User: The target is a tetratricopeptide repeat protein from Pseudomonadota.

Target sequence: MRQVLEKLLQDGKDDALLRFTLGSICLQEADLETALAHVERAIAFDPDYSAAWKLRGAILHKLARFEEAIQVWREGRAVAERKGDLQAAKEIGVFLKRLERQCIAANRND

Starting nanobody: QVQLQESGGGLVQAGGSLRLSCAASGSISSSAIWGWYRQAPGKQREFVAISRGTFTDAAGSVKGRFTISRDNAKNTVYLQMNSLEPEDTAVYYCNVFTRRGAYWGQGTQVTVSA

Modelled complex:
């Protein structure tokens, strides 16, 4: 599937859904940097794509890029709230609170 | 939430045919990406076929034997499997990628006897 969808990118069939789909597939394959690049393109195509914001933060978190994950999830929660995607906003909020507390505690100990 | 239900699996002799169906519980955009995957015992799940709009493709090992198709009015994707071989024995899963996320079926067993 991945290689076929990558051919579609080369043929000019690029859009937010294709990029989000490739981001999800790359994450499942643990190709985290490629996953991040695709989901960033999905957001560039549609900045109101709540699922893409949530996915971007999850990829950054799995990369241990925690300060970036916090920034992305703050923006993603704002997007989800503006779009009325209350479930996405709630999910992002839980992940964000947990990560913020971890980062504050880590800074205090070091 | 979208639920996917596969049907049409079963036991078939080598050289035979089966048609798998996968129906979604709700409306699926015509731009959604549908796929079929399979998992044989002790193996990783592998790609079988993909459909997006009018675009379709299949894995090299099944190309020319398996055909994906869809009926947008029924929110259903199909896998026509011809010239089945014992190596095609697996649990077959459908999935769909939508703007809200990925959804997977529970799978249907296909067993091809010699």
């Amino acid at each position: 599937m991945r290689q076929v969808l990558e051919k579609l990118l080369q043929d000019g069939k690029d859009d937010a859904l294709l990029r989000f789909t490739l981001g999800s597939i790359c994450l499942q394959e643990a190709d985290l940097e490629t996953a991040l690049a695709h989901v960033e393109r999905a957001i560039a195509f549609d900045p109101d794509y709540s699922a893409a914001w949530k996915l971007r933060g999850a990829i950054l978190h799995k990369l241990a890029r925690f300060e970036e994950a916090i920034q992305v999830w703050r923006e993603g929660r704002a997007v989800a709230e503006r779009k009325g995607d209350l479930q996405a906003a709630k999910e992002i909020g839980v992940f964000l609170k947990r990560l913020e507390r971890q980062c504050i505690a880590a800074n205090r100990n070091d | 939430q979208v639920q996917l239900q596969e049907s049409g699996g079963g036991l078939v002799q080598a050289g035979g045919s089966l048609r798998l169906s996968c129906a979604a519980s709700g409306s699926i955009s015509s731009s959604a990406i549908w796929g079929w995957y399979r998992q044989a015992p002790g193996k990783q799940r592998e790609f079988v076929a993909i459909s997006r709009g009018t675009f379709t493709d299949a894995a090299g090992s099944v190309k020319g034997r398996f055909t994906i198709s869809r009926d947008n009015a029924k929110n259903t994707v199909y896998l026509q499997m011809n010239s089945l071989e014992p190596e095609d024995t697996a649990v077959y899963y459908c999935n769909v990628f939508t703007r809200r996320g990925a959804y997977w079926g529970q799978g249907t067993q296909v067993t091809v006897s010699a």

All structures and effects on binding here are computed, not measured.

Numbering each chain sequentially, what happens with the binder edits I to F at position 33, F to M at 55, F to Y at 97 and G to I at 101?

Reply: Predicted binding is weaker than for the starting design. Originally, binder I33 rests against target L5 and T21, binder F55 against target V4 and L8, and binder F97 against target M1, T21 and I25, while binder G101 grazes target F20. The edits may spoil this largely hydrophobic fit, but the variant cannot be placed reliably and no single edit can be blamed. None is kept.

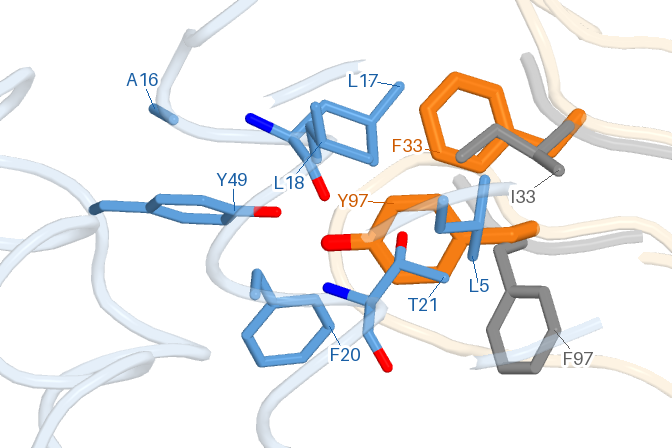
I to F at position 33 and F to Y at 97, overlaid on the earlier pose, with old side chains gray, new ones orange and target residues, including L5, L17 and T21, blue. Here and below, any dashes link polar atoms that lie close in one sampled model; the discussion ignores those that don't recur across predictions.

User: What about I to R at position 33 alone?

Reply: This edit is predicted to impair binding severely and is dropped. No dependable pose emerges, but a reasonable inference is that a long, charged arginine is hard to bury where this CDR1 isoleucine meets target L5 and T21.

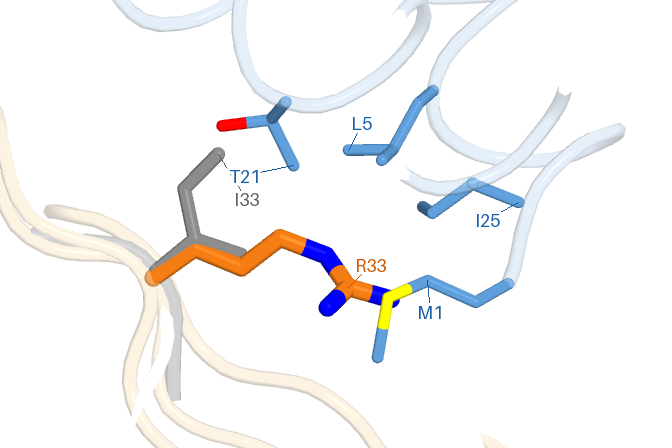
I to R at position 33, overlaid on the earlier pose beside target M1, L5, T21 and I25.

User: And D to K at position 57, in CDR2?

Reply: Predicted binding is essentially unchanged. The aspartate lies against target V4, whereas the lysine only brushes target K7 and D11. Binder R52 gains a hydrogen bond to the backbone of target K13, which binder F55 now also touches. The site seems to tolerate either charge, and D57 stays.

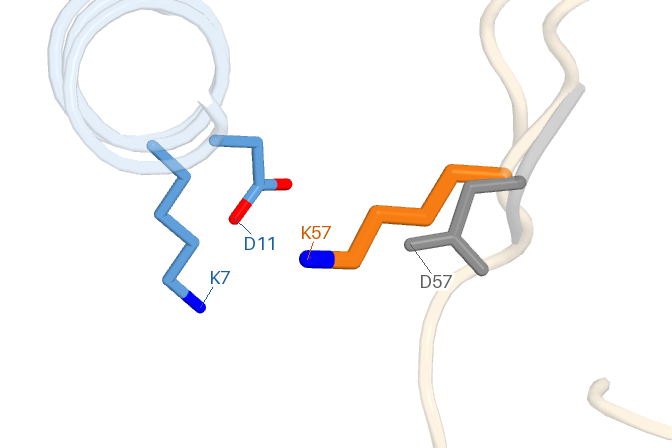
D to K at position 57 near target K7 and D11, with the old binder overlaid on the new pose.

User: How does T to M at position 98 fare?

Reply: It scores below the starting design, which remains the best design so far. This CDR3 threonine only skims target L17, F20 and Y49, and the variant's placement is uncertain, so the contacts do not explain the loss.

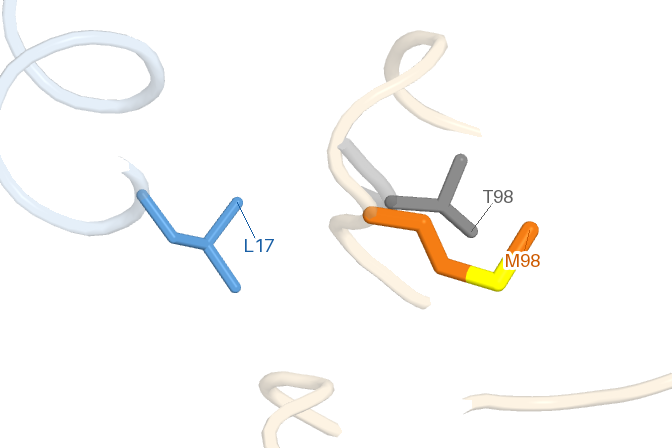
T to M at position 98, beside target L17.

User: What does G to P at position 35 do?

Reply: It leaves predicted binding about the same. Proline sits against target M1, which the CDR1 glycine hardly reaches, and binder I33 picks up target L18. The added nonpolar contact brings no clear benefit, so glycine is retained.

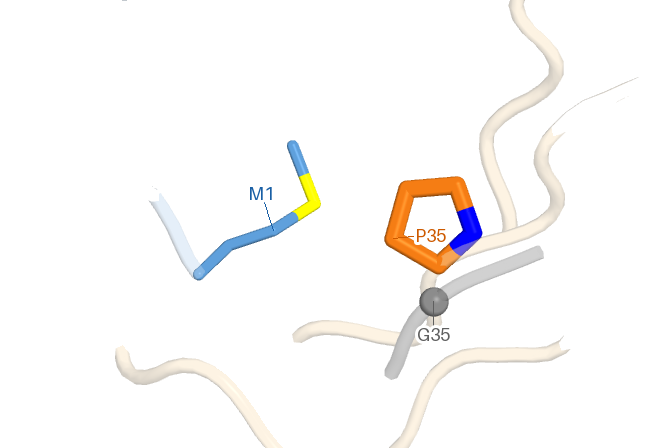
G to P at position 35, beside target M1.

User: What about F to I at position 97, in CDR3?

Reply: The variant scores about level with the starting design. Isoleucine keeps the ring's contacts with target M1 and T21, loses I25 and reaches L5 and L17. Binder R52 also gains a hydrogen bond to the backbone of target K13. An aromatic ring therefore seems unnecessary if another hydrophobic shape fits, though the edit is not carried forward.

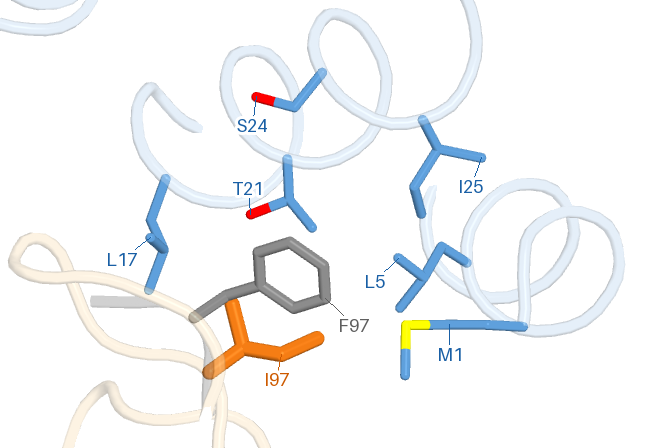
F to I at position 97, among target M1, L5, L17, T21 and I25.

User: Suppose a variant combines G to W at position 35, R to H at 52, T to V at 98 and R to Y at 99.

Reply: Predicted binding is reduced, and the starting design stays. In that design, binder R52 forms a salt bridge with target D15. Binder R99 forms one with target D46, and meets target Y49 through packing and a backbone hydrogen bond. Binder G35 and T98 touch the target only lightly. Losing the arginines' charges or crowding target M1 with tryptophan could be costly, but without a trustworthy pose these remain guesses.

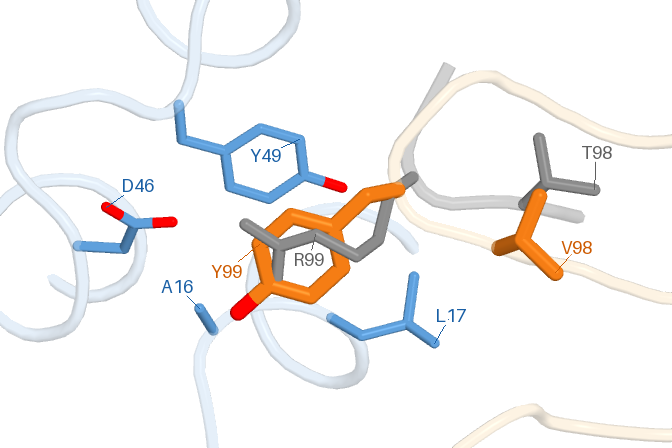
T to V at position 98 and R to Y at 99, with target A16, L17, D46 and Y49.

User: How about S to E at position 31, in CDR1?

Reply: This edit is predicted to improve binding, giving a new best design so far. Serine just grazes target L17, while the longer glutamate lies against it. That packing may outweigh the drawback of bringing a negative charge close to target D15.

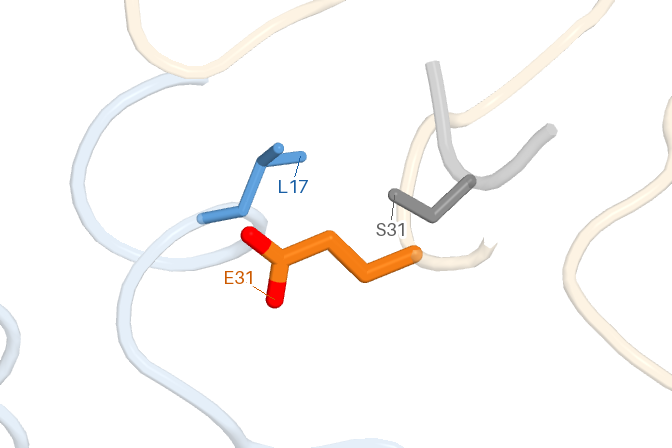
S to E at position 31, beside target L17.

User: With E31 in place, what does A to E at position 102 do?

Reply: Predicted binding is stronger, and the edit is kept. The alanine has no lasting contact with the target, but glutamate reaches from CDR3 to hydrogen bond with target Q28. Its carboxylate is a natural acceptor for a glutamine amide, which plausibly explains the gain.

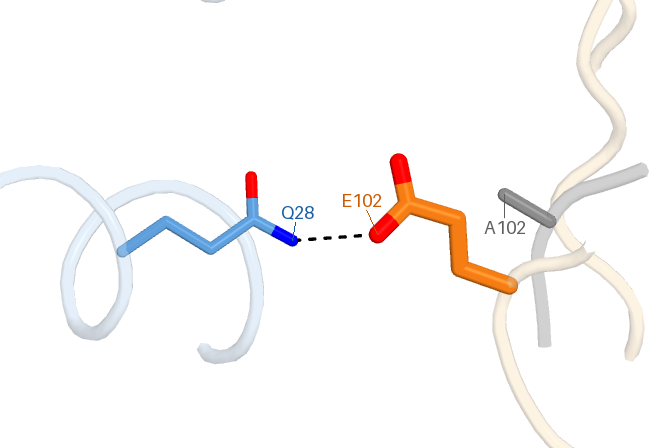
A to E at position 102, beside target Q28.

User: What about S to F at position 29, R to V at 52, G to D at 53 and T to D at 54?

Reply: Together they score above the best design so far, and all are carried forward. Binder position 52 trades its salt bridge with target D15 for valine packing against target L8 and K13. Position 53, previously out of steady contact, now forms a salt bridge with that lysine, and binder I33 adds target L17. Binder positions 29 and 54 make no consistent contact before or after. CDR2 may now suit both the hydrocarbon stem and the charged tip of target K13, although no edit can be credited individually.

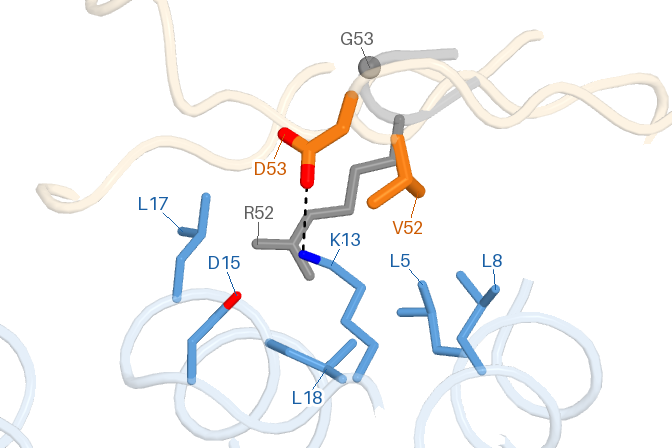
R to V at position 52 and G to D at 53, with target residues including L8, K13 and D15.

User: What happens with F to Y at position 97 on its own?

Reply: Predicted binding is weaker, so F97 stays. Tyrosine still meets target M1 and T21 but loses I25. Isoleucine also loses that contact without a penalty, in an earlier background, so the likelier cause is that the added hydroxyl fits poorly in this mostly nonpolar spot.

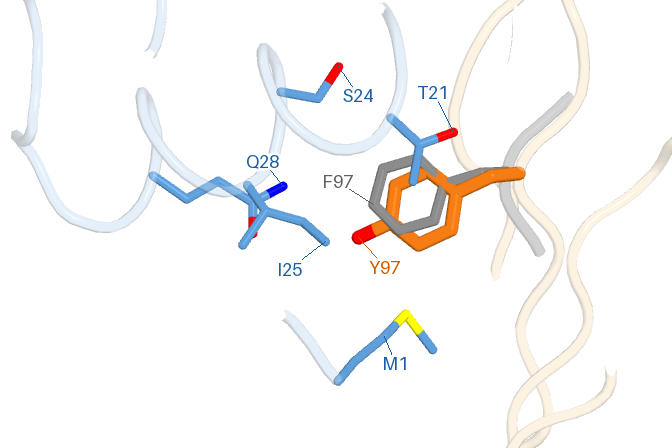
F to Y at position 97, among target M1, T21, S24, I25 and Q28.

User: And V to I at position 52, F to L at 97, G to S at 101 and E to D at 102?

Reply: This variant scores far below the best design so far and is discarded. The edits look conservative, but they alter the binder's contacts with target L8 and K13 at position 52, with target M1, T21 and I25 at 97, and with target Q28 at 102, plus a glancing touch on target F20 at 101. Small mismatches may add up, though there is no reliable pose to show how.

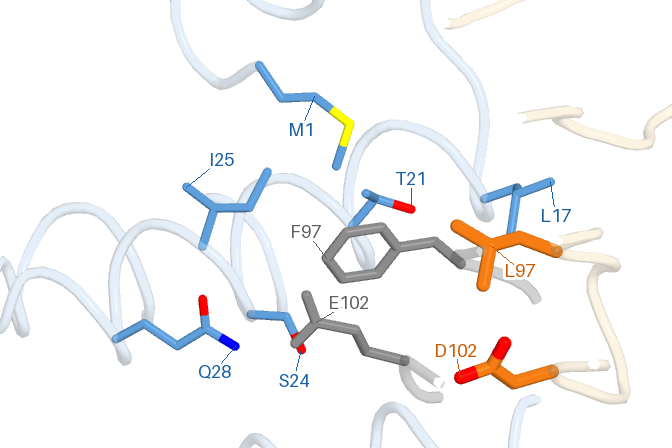
F to L at position 97 and E to D at 102, with target residues including M1, T21, I25 and Q28.

User: How does T to L at position 98 compare?

Reply: Predicted binding is effectively unchanged, and threonine remains. Both side chains merely skim target L17, F20 and Y49. Since leucine is tolerated here, size alone is unlikely to explain the earlier methionine result.

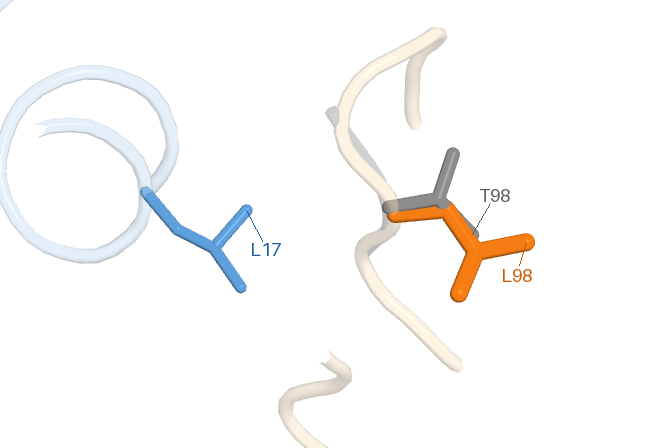
T to L at position 98, beside target L17.

User: What about E to D at position 102 by itself?

Reply: It is predicted to impair binding and is not kept. Aspartate has the same charge but is one carbon shorter, and the hydrogen bond to target Q28 fades to a marginal contact, suggesting that reach matters. Elsewhere, binder F97 loses target I25, and the backbone hydrogen bond to target Y49 passes from binder R99 to T98. Binder E31, whose contacts have loosened in the best design so far, again lies against target L17 and near the like-charged D15.

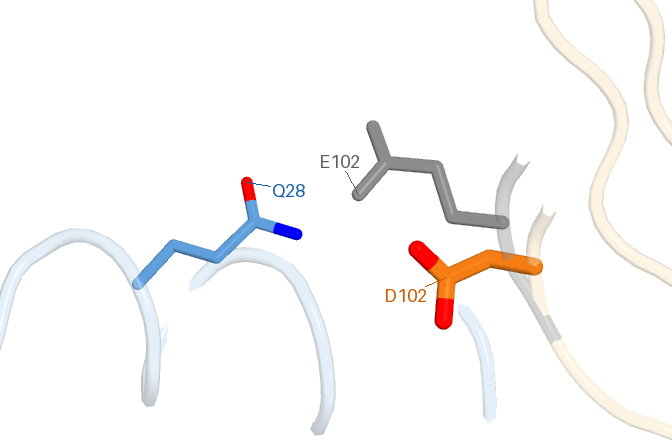
E to D at position 102, beside target Q28.

User: What comes of I to V at position 50, D to Q at 53, F to Q at 97 and R to L at 100?

Reply: Predicted binding is much weaker, and none is adopted. Binder V50 keeps target M1 and V4 but loses L5, while binder Q97 keeps target T21 but loses M1 and I25. Binder Q53 replaces the salt bridge to target K13 with hydrogen bonds to that residue's backbone and to target D15. Leucine gives up the salt bridge between binder R100 and target D85.

Elsewhere, binder V52 shifts from target K13 to L5, binder I33 loses target L5, and binder R99 loses its backbone hydrogen bond to target Y49. Thinner hydrophobic packing and lost charge pairs probably both contribute.

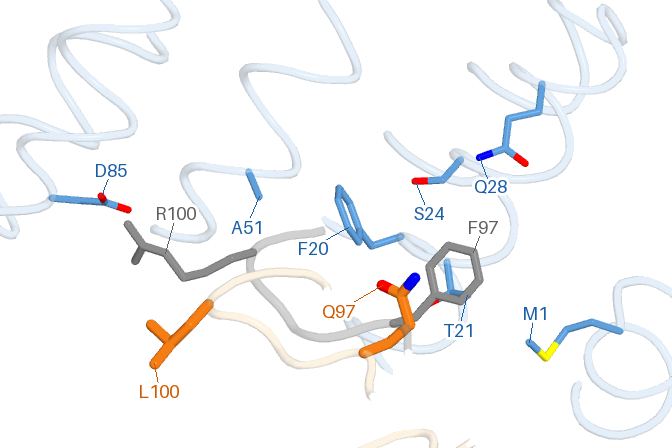
F to Q at position 97 and R to L at 100, with target residues including M1, T21 and D85.

User: And E to S at position 31, D to G at 53, A to S at 58 and R to G at 100?

Reply: Predicted binding is greatly reduced, so the best design so far stands. The glycines remove the salt bridges from binder D53 to target K13 and from binder R100 to target D85, with G100 just brushing target A51. Binder position 31 grazes target L17 either way, and position 58 has no stable contact. The missing salt bridges are the likeliest cause, perhaps with extra loop flexibility, but the effects cannot be separated.

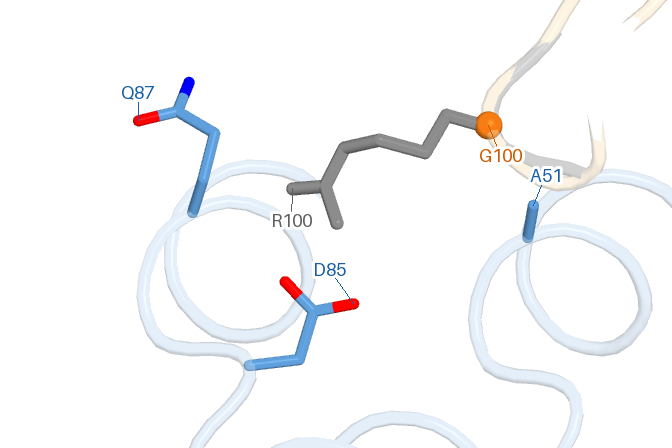
R to G at position 100, with target A51, D85 and Q87.

User: Which design is best overall, and what does this target want from a binder?

Reply: The best design is: QVQLQESGGGLVQAGGSLRLSCAASGSIFSEAIWGWYRQAPGKQREFVAISVDDFTDAAGSVKGRFTISRDNAKNTVYLQMNSLEPEDTAVYYCNVFTRRGEYWGQGTQVTVSA

It carries S to F at position 29, S to E at 31, R to V at 52, G to D at 53, T to D at 54 and A to E at 102. Its predicted binding is far stronger than the starting design's, and its interface is modelled with confidence.

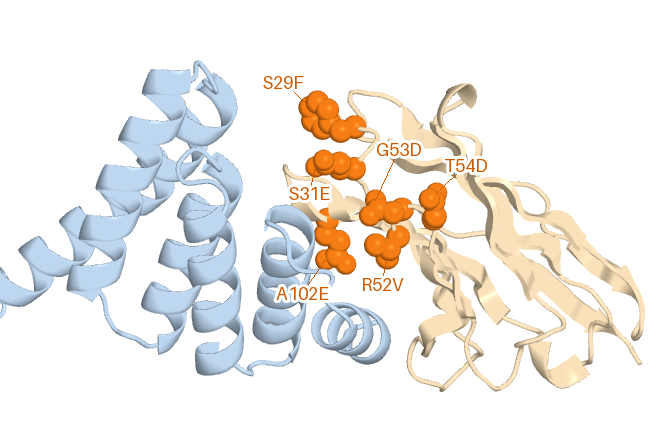
The final complex, with the target pale blue, the binder pale orange and side chains that differ from the start as orange spheres.

The predictions favor a hydrophobic center, with binder I33, I50, V52, F55 and F97, helped by framework Y37 and F47, covering target M1, V4, L5, L8, L17, T21 and I25. Around it they favor complementary polar side chains: binder D53 for target K13, binder R99 for target D46 and Y49, binder R100 for target D85, and a glutamate at binder 102 long enough to reach target Q28. Support for the salt bridges comes only from combined edits. Glutamate is also favored at binder 31, although its final contact is slight.

The predictions argue against arginine at binder 33, tyrosine at 97, methionine at 98, aspartate at 102, and combinations that strip away central packing or the surrounding salt bridges.